Substitutions in a minibinder against a Pseudomonas DUF5064 protein

The target was a DUF5064 domain-containing protein from Pseudomonas.

Target sequence: MFEPGHFHRSNSVATADIPIYAIDLHYDIRQDAAEGSMLYMTLKGEIGGTAFEESFELHRDTAFNFASVVSRLSHKYGLPTSLVLISHEHEEFDLMFEDIRHRLDAHSGEPVDLDHLEKDGL

Starting binder sequence: MKELIKKIKEIIKKMKEKVDEEHEKKLVDYYLKKLDKLEEKVEKEESEEQELYFVSLILNIYNQFKYQGFPEEDLDRILFLVYDYFNN

Backbone model:
Amino acid sequence: MFEPGHFHRSNSVATADIPIYAIDLHYDIRQDAAEGSMLYMTLKGEIGGTAFEESFELHRDTAFNFASVVSRLSHKYGLPTSLVLISHEHEEFDLMFEDIRHRLDAHSGEPVDLDHLEKDGL
Amino acid sequence: MKELIKKIKEIIKKMKEKVDEEHEKKLVDYYLKKLDKLEEKVEKEESEEQELYFVSLILNIYNQFKYQGFPEEDLDRILFLVYDYFNN
Repeated sequence: MFEPGHFHRSNSVATADIPIYAIDLHYDIRQDAAEGSMLYMTLKGEIGGTAFEESFELHRDTAFNFASVVSRLSHKYGLPTSLVLISHEHEEFDLMFEDIRHRLDAHSGEPVDLDHLEKDGL
Repeated sequence: MKELIKKIKEIIKKMKEKVDEEHEKKLVDYYLKKLDKLEEKVEKEESEEQELYFVSLILNIYNQFKYQGFPEEDLDRILFLVYDYFNN
């Protein structure tokens, strides 16, 4: 389920390979005096009964890597690699990408600063 | 996993030939260097930590290149190769 600024995903039934999980992603665009426009995200979740919360930030020109950061964190806390890889093809991620693109006033093909990739752990 | 990394590097090198801007070529070289370093580590020792890093690195490449306007067909091939590796 997606609405501007918030993404939620869960299941209600565990399988042999996929635990019961719920994740919530909240995001906002903030202006940093030194770094410019930043994407701030908080991932809150419960996977297999273990609750967690992680926050991270990405520069404007690296912001579309939020999906890879969310995937890495979700895997760290118990989601299988196959589910992590498939989630990138989900329609709701496309809606989130478009909302973030609009808020950042970002355009496809704009140069990325390699230092931002390094600073953001990408 | 070493052979998978080699296949992915070949796809990315071919994408470098398809892009015209210098900043695009530099971005490709940035990630080819990371893949080279991972390939060296996997050759000496393969671990779950390296697999987690590999998946993260592939997703970084996929999402950043997609935003830069790299050929989606090639990016989809990369993602399918990784998925196939972990599910077969």

All structures and outcomes here were computed predictions, untested by experiment.

Round 1 introduced S56I, L59K, Y67K and Q68Y into the starting design, and the predicted verdict was severe impairment. Originally, binder S56 and L59 lay against target R72 and S68, while binder Y67 and Q68 hydrogen-bonded to the backbone of the target's H107–E110 loop. The variant could not be docked reliably, leaving the cause unclear, and the starting design remained the template.

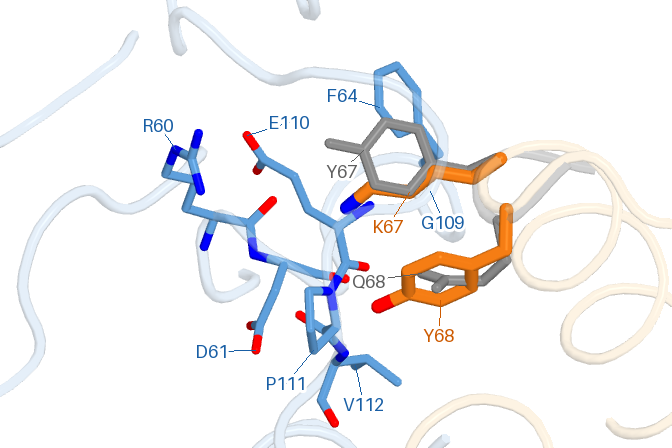
Y67K and Q68Y laid onto the earlier pose near target F64 and G109–V112, with old side chains gray, new ones orange and target residues blue. In every panel, a dashed line is a polar contact in that particular model; the text goes by what most predictions agree on, which may be fewer bonds.

In round 2, N63Y and K66R together boosted predicted affinity. Binder N63 had only grazed the target, whereas tyrosine packed against target F64, A67, F93 and F97 and hydrogen-bonded to D94, suiting an aromatic patch with a polar rim. Binder K66 had lacked a stable partner, but arginine formed salt bridges with target D94 and E98. Both substitutions entered the template.

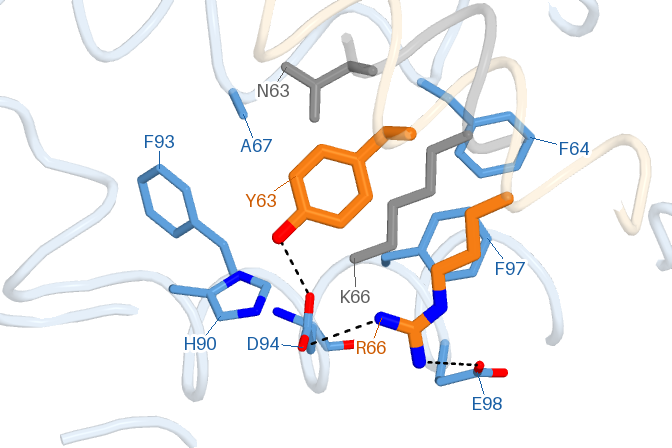
N63Y and K66R beside target F64, F93, D94, F97 and E98.

Round 3 built Y67Q from that template and gave a stronger predicted binder. Glutamine kept the tyrosine's packing on target F64 and F97, and traded a hydrogen bond to E110 for bonds to R101 and the backbone of H107 and G109. A slimmer polar side chain may have fitted this loop edge better. Q67 was carried forward.

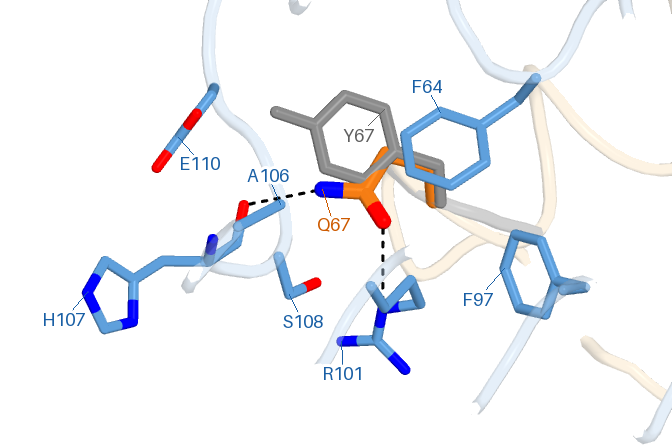
Y67Q among target F64, F97, R101 and H107.

With N60E in round 4, the binder's modelled hold tightened. Both side chains rested on target N65, but glutamate exchanged a hydrogen bond to target S68 for one to the backbone of L122. Its extra reach may have helped secure that end of the target chain. The template took on E60.

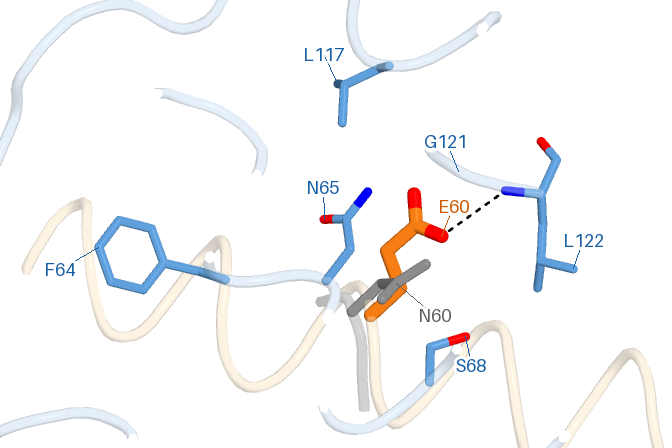
N60E near target N65, S68 and L122.

In round 5, L79M left the predicted interaction essentially unaffected. Leucine had packed against target H90, while methionine merely brushed I86, suggesting that the H90 contact contributed little. The template kept L79.

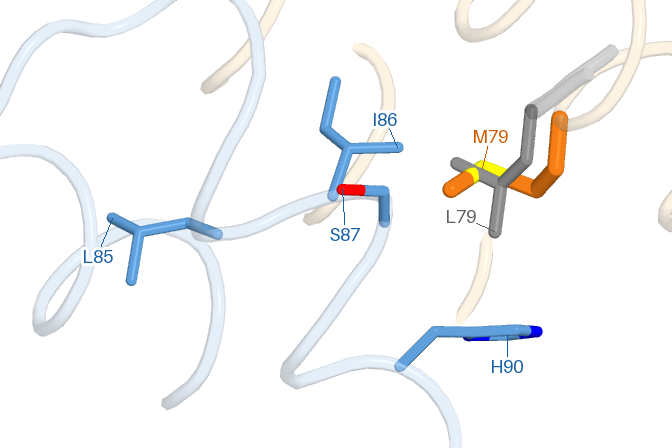
L79M beside target I86 and H90.

Round 6 paired Y63N with Q67K, and the short version was likely worse binding. Binder N63 still touched target F64 and F97 but lost F93 and the hydrogen bonds to D94. Binder K67 gave up the bonds to the target loop and brought a positive charge near target R101. Either could have been responsible, and neither was kept.

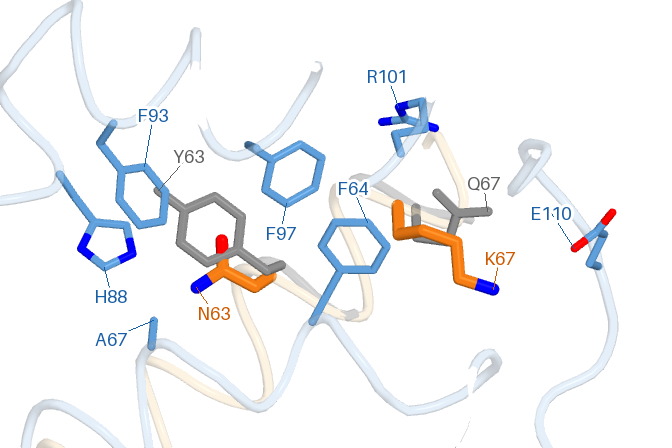
Y63N and Q67K near target F64, F93, F97 and R101.

When round 7 introduced L52Q, the predicted verdict was no real change. Glutamine preserved leucine's contact with target H75 and added hydrogen bonds to S71 and T81. New hydrogen bonds often only repay the cost of shedding water, which may have been the case here. The template stayed as it was.

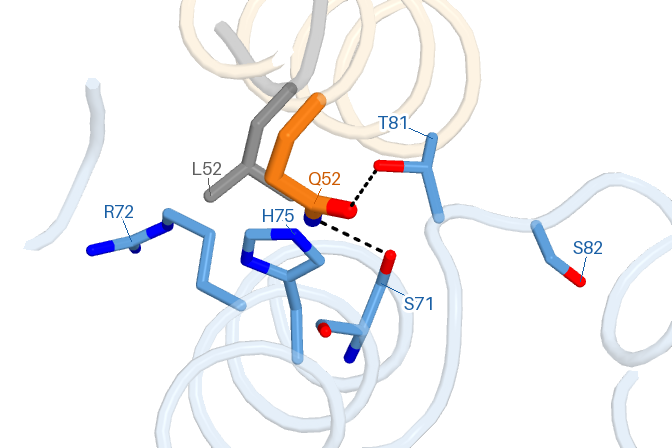
L52Q beside target S71, H75 and T81.

In round 8, the combination of L52Q, S56E, E60D and F70L raised predicted affinity. Binder Q52 again bonded to target S71 and T81. Binder E56 turned serine's simple contact with target R72 into a salt bridge, and the shorter D60 released the backbone of target L122 to hydrogen-bond with N65 and S68. Binder position 70 had no lasting contact before or after. Since L52Q alone had been neutral, the salt bridge and rearranged hydrogen bonds were plausible causes, though neither was tested separately. All four substitutions joined the template.

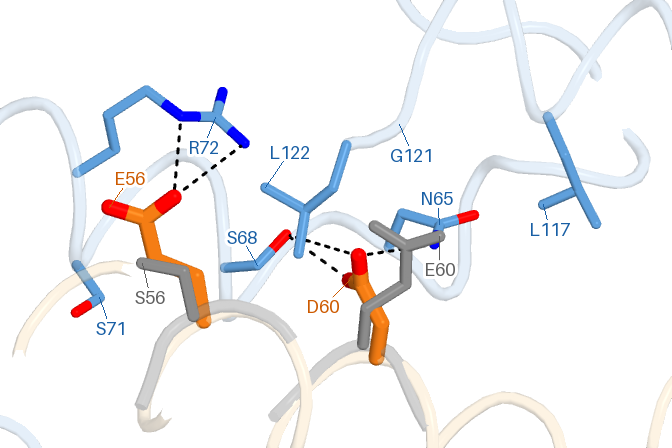
S56E and E60D near target N65, S68, R72 and L122.

Round 9 built E24Q from the new template, and it was predicted to bind neither more strongly nor more weakly. Both residues only skimmed target G109, so the charge probably had little to act on. E24 stayed.

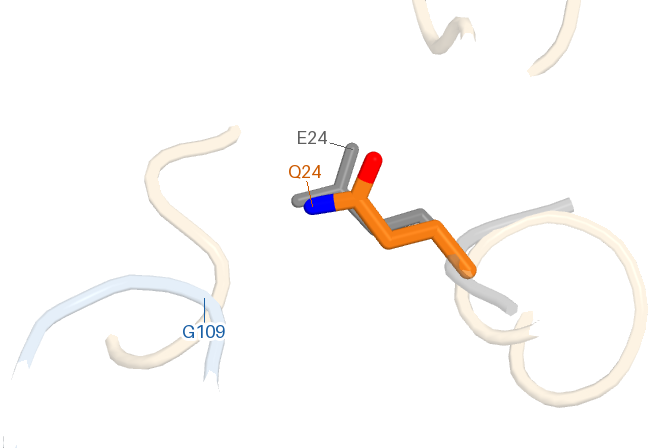
E24Q near target G109.

With Q52Y, Y63N, Q64L and Q68Y in round 10, the modelled hold loosened greatly. Of the target's aromatic patch, binder N63 retained only F97. Binder L64 could not make glutamine's hydrogen bonds to target D61 and N65, Y52 lost the bond to target T81, and Y68 gained packing but lost the bond to the backbone of target E110. The damage could not be assigned to one substitution, and all were discarded.

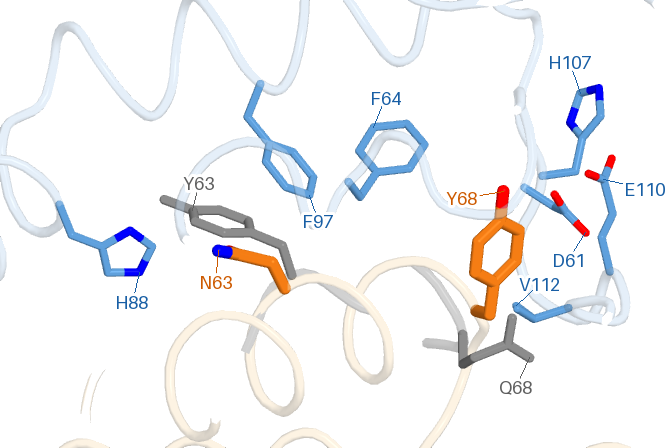
Y63N and Q68Y near target D61, F64, F97 and E110.

In round 11, the predicted interaction suffered with Q68E. Glutamate still touched target G109 but lost the hydrogen bond to the backbone of E110, and binder Y31, D60 and Q64 lost bonds to target N65 or D61. Glutamine's amide can donate a hydrogen bond and a carboxylate cannot, which probably mattered, as might the added negative charge near target E110. The template kept Q68.

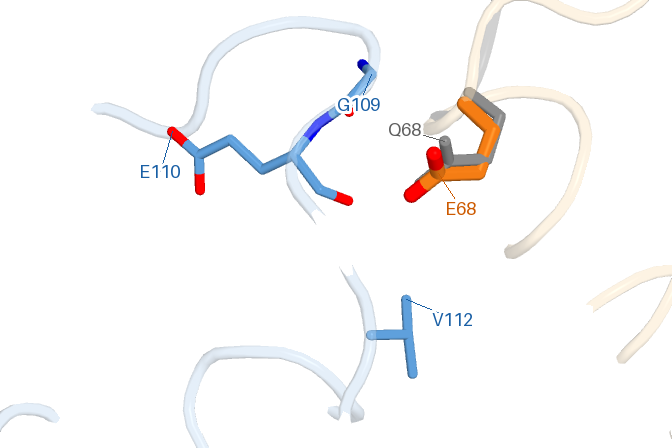
Q68E beside target G109, E110 and V112.

Round 12 combined Y31I, E51A, Q52K and E56P, and the short version was likely much worse binding. Binder I31 lost tyrosine's hydrogen bond to target N65, K52 lost the bonds to target S71 and T81, and position 51 remained marginal. Binder P56 removed the salt bridge to target R72 and, as a proline within a helix, may also have distorted the backbone. No single cause was isolated, and the template was unchanged.

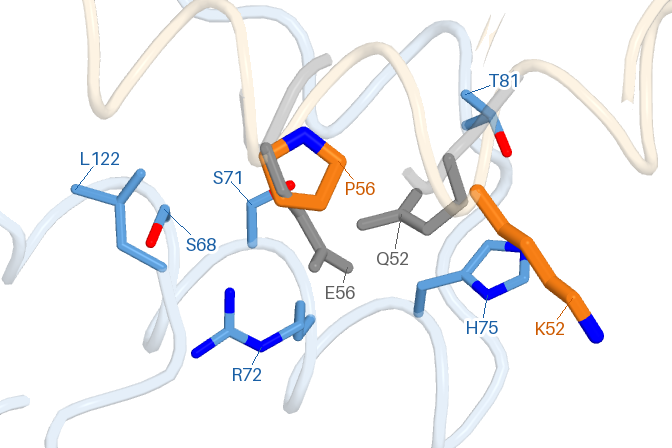
Q52K and E56P near target S71, R72, H75 and T81.

When round 13 introduced R66K, the predicted verdict was no appreciable change. Lysine kept the packing on target F97 but lost the salt bridges to D94 and E98. Those bridges therefore seemed dispensable, pointing to binder Y63 as the likelier source of the gain in round 2. R66 remained in the template.

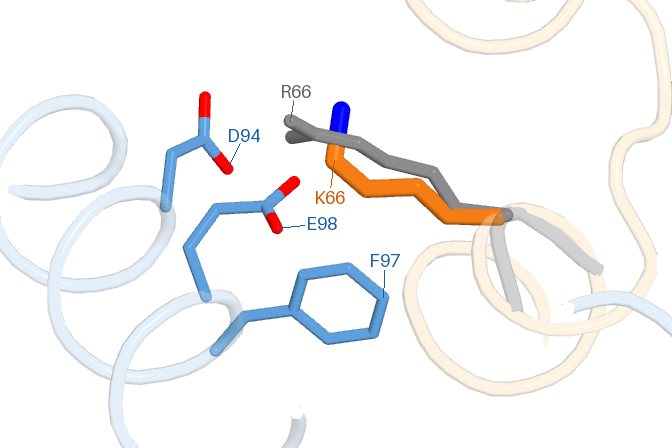
R66K beside target D94, F97 and E98.

In round 14, Y53F spared predicted affinity. Tyrosine had leaned on target L122, and without the hydroxyl the ring made no persistent contact. That touch on the target's last residue appeared to be worth little. Y53 was retained.

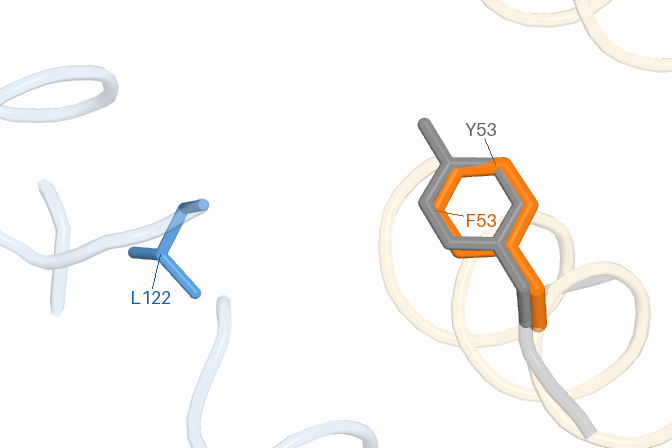
Y53F near target L122.

Round 15 built L27I, L59K, Q67L and Y83L into the template and gave a weaker predicted binder. Binder I27 still packed on target V112, and position 83 shifted from target I86 to S87. Binder K59 lost leucine's packing on target L85, putting a charge in a partly hydrophobic site despite a new bond to the V84 backbone. Binder L67 kept its packing but lost the bond to the backbone of target H107. The changes at 59 and 67 were plausible but unproven causes, and none of the four was kept.

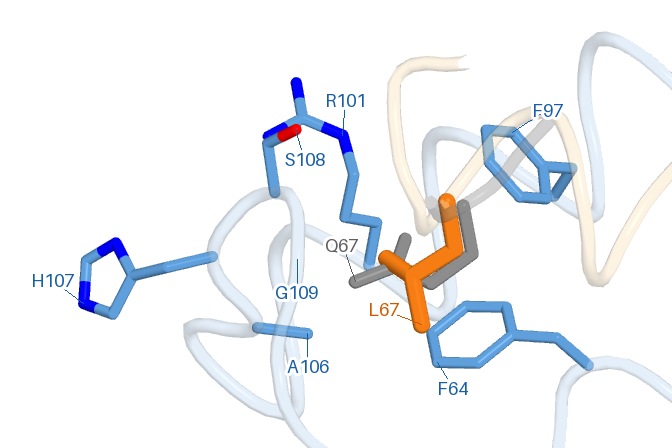
Q67L among target F64, F97, R101 and H107.

With Y53L in round 16, the modelled hold was about the same. Leucine, like phenylalanine, lost the contact with target L122, again suggesting that binder position 53 mattered little. The template kept Y53.

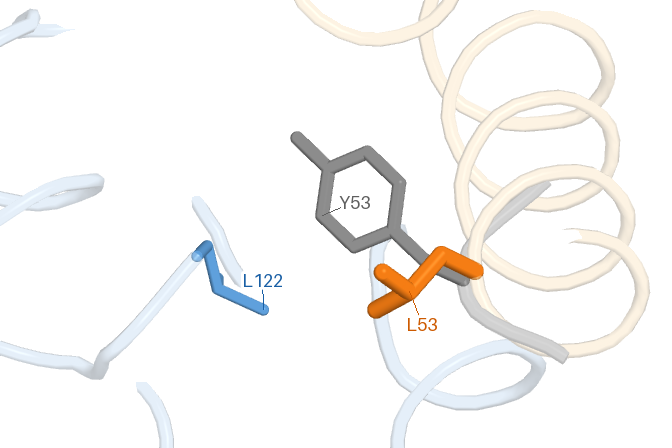
Y53L near target L122.

The best design was therefore the template from round 8, predicted to bind far better than the start. It carried L52Q, S56E, N60D, N63Y, K66R, Y67Q and F70L.

Final binder sequence: MKELIKKIKEIIKKMKEKVDEEHEKKLVDYYLKKLDKLEEKVEKEESEEQEQYFVELILDIYYQFRQQGLPEEDLDRILFLVYDYFNN

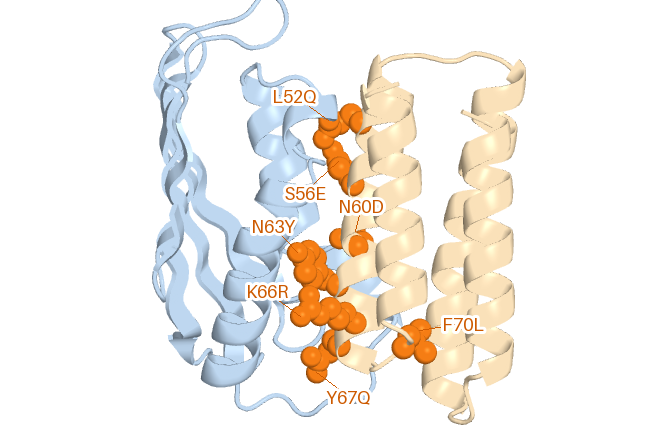
The whole final complex, with the target pale blue, the binder pale orange and side chains that differ from the start as orange spheres.

Overall, the predictions favored an interface carried by the binder's third helix. At its center, they favored tyrosine at binder position 63, covering the target's F64, F93 and F97 while bonding to D94. They preferred glutamine at binder positions 67 and 68, where neutral amides could bond to the backbone of the target's H107–E110 loop. An acidic residue suited binder position 60, near target N65 and S68. With evidence only from combined substitutions, they also favored glutamate at 56 facing target R72, leucine at 59 against target L85, and glutamine at 64 bonding to target D61 and N65.

The clearest thing to avoid was glutamate at binder position 68. Asparagine at 63, lysine at 59 or 67, tyrosine at 68 and proline at 56 were suspect, although each was only introduced alongside other changes. Binder positions 24, 52, 53, 66 and 79 tolerated the single substitutions tried, so a contact gained or lost did not always change predicted binding.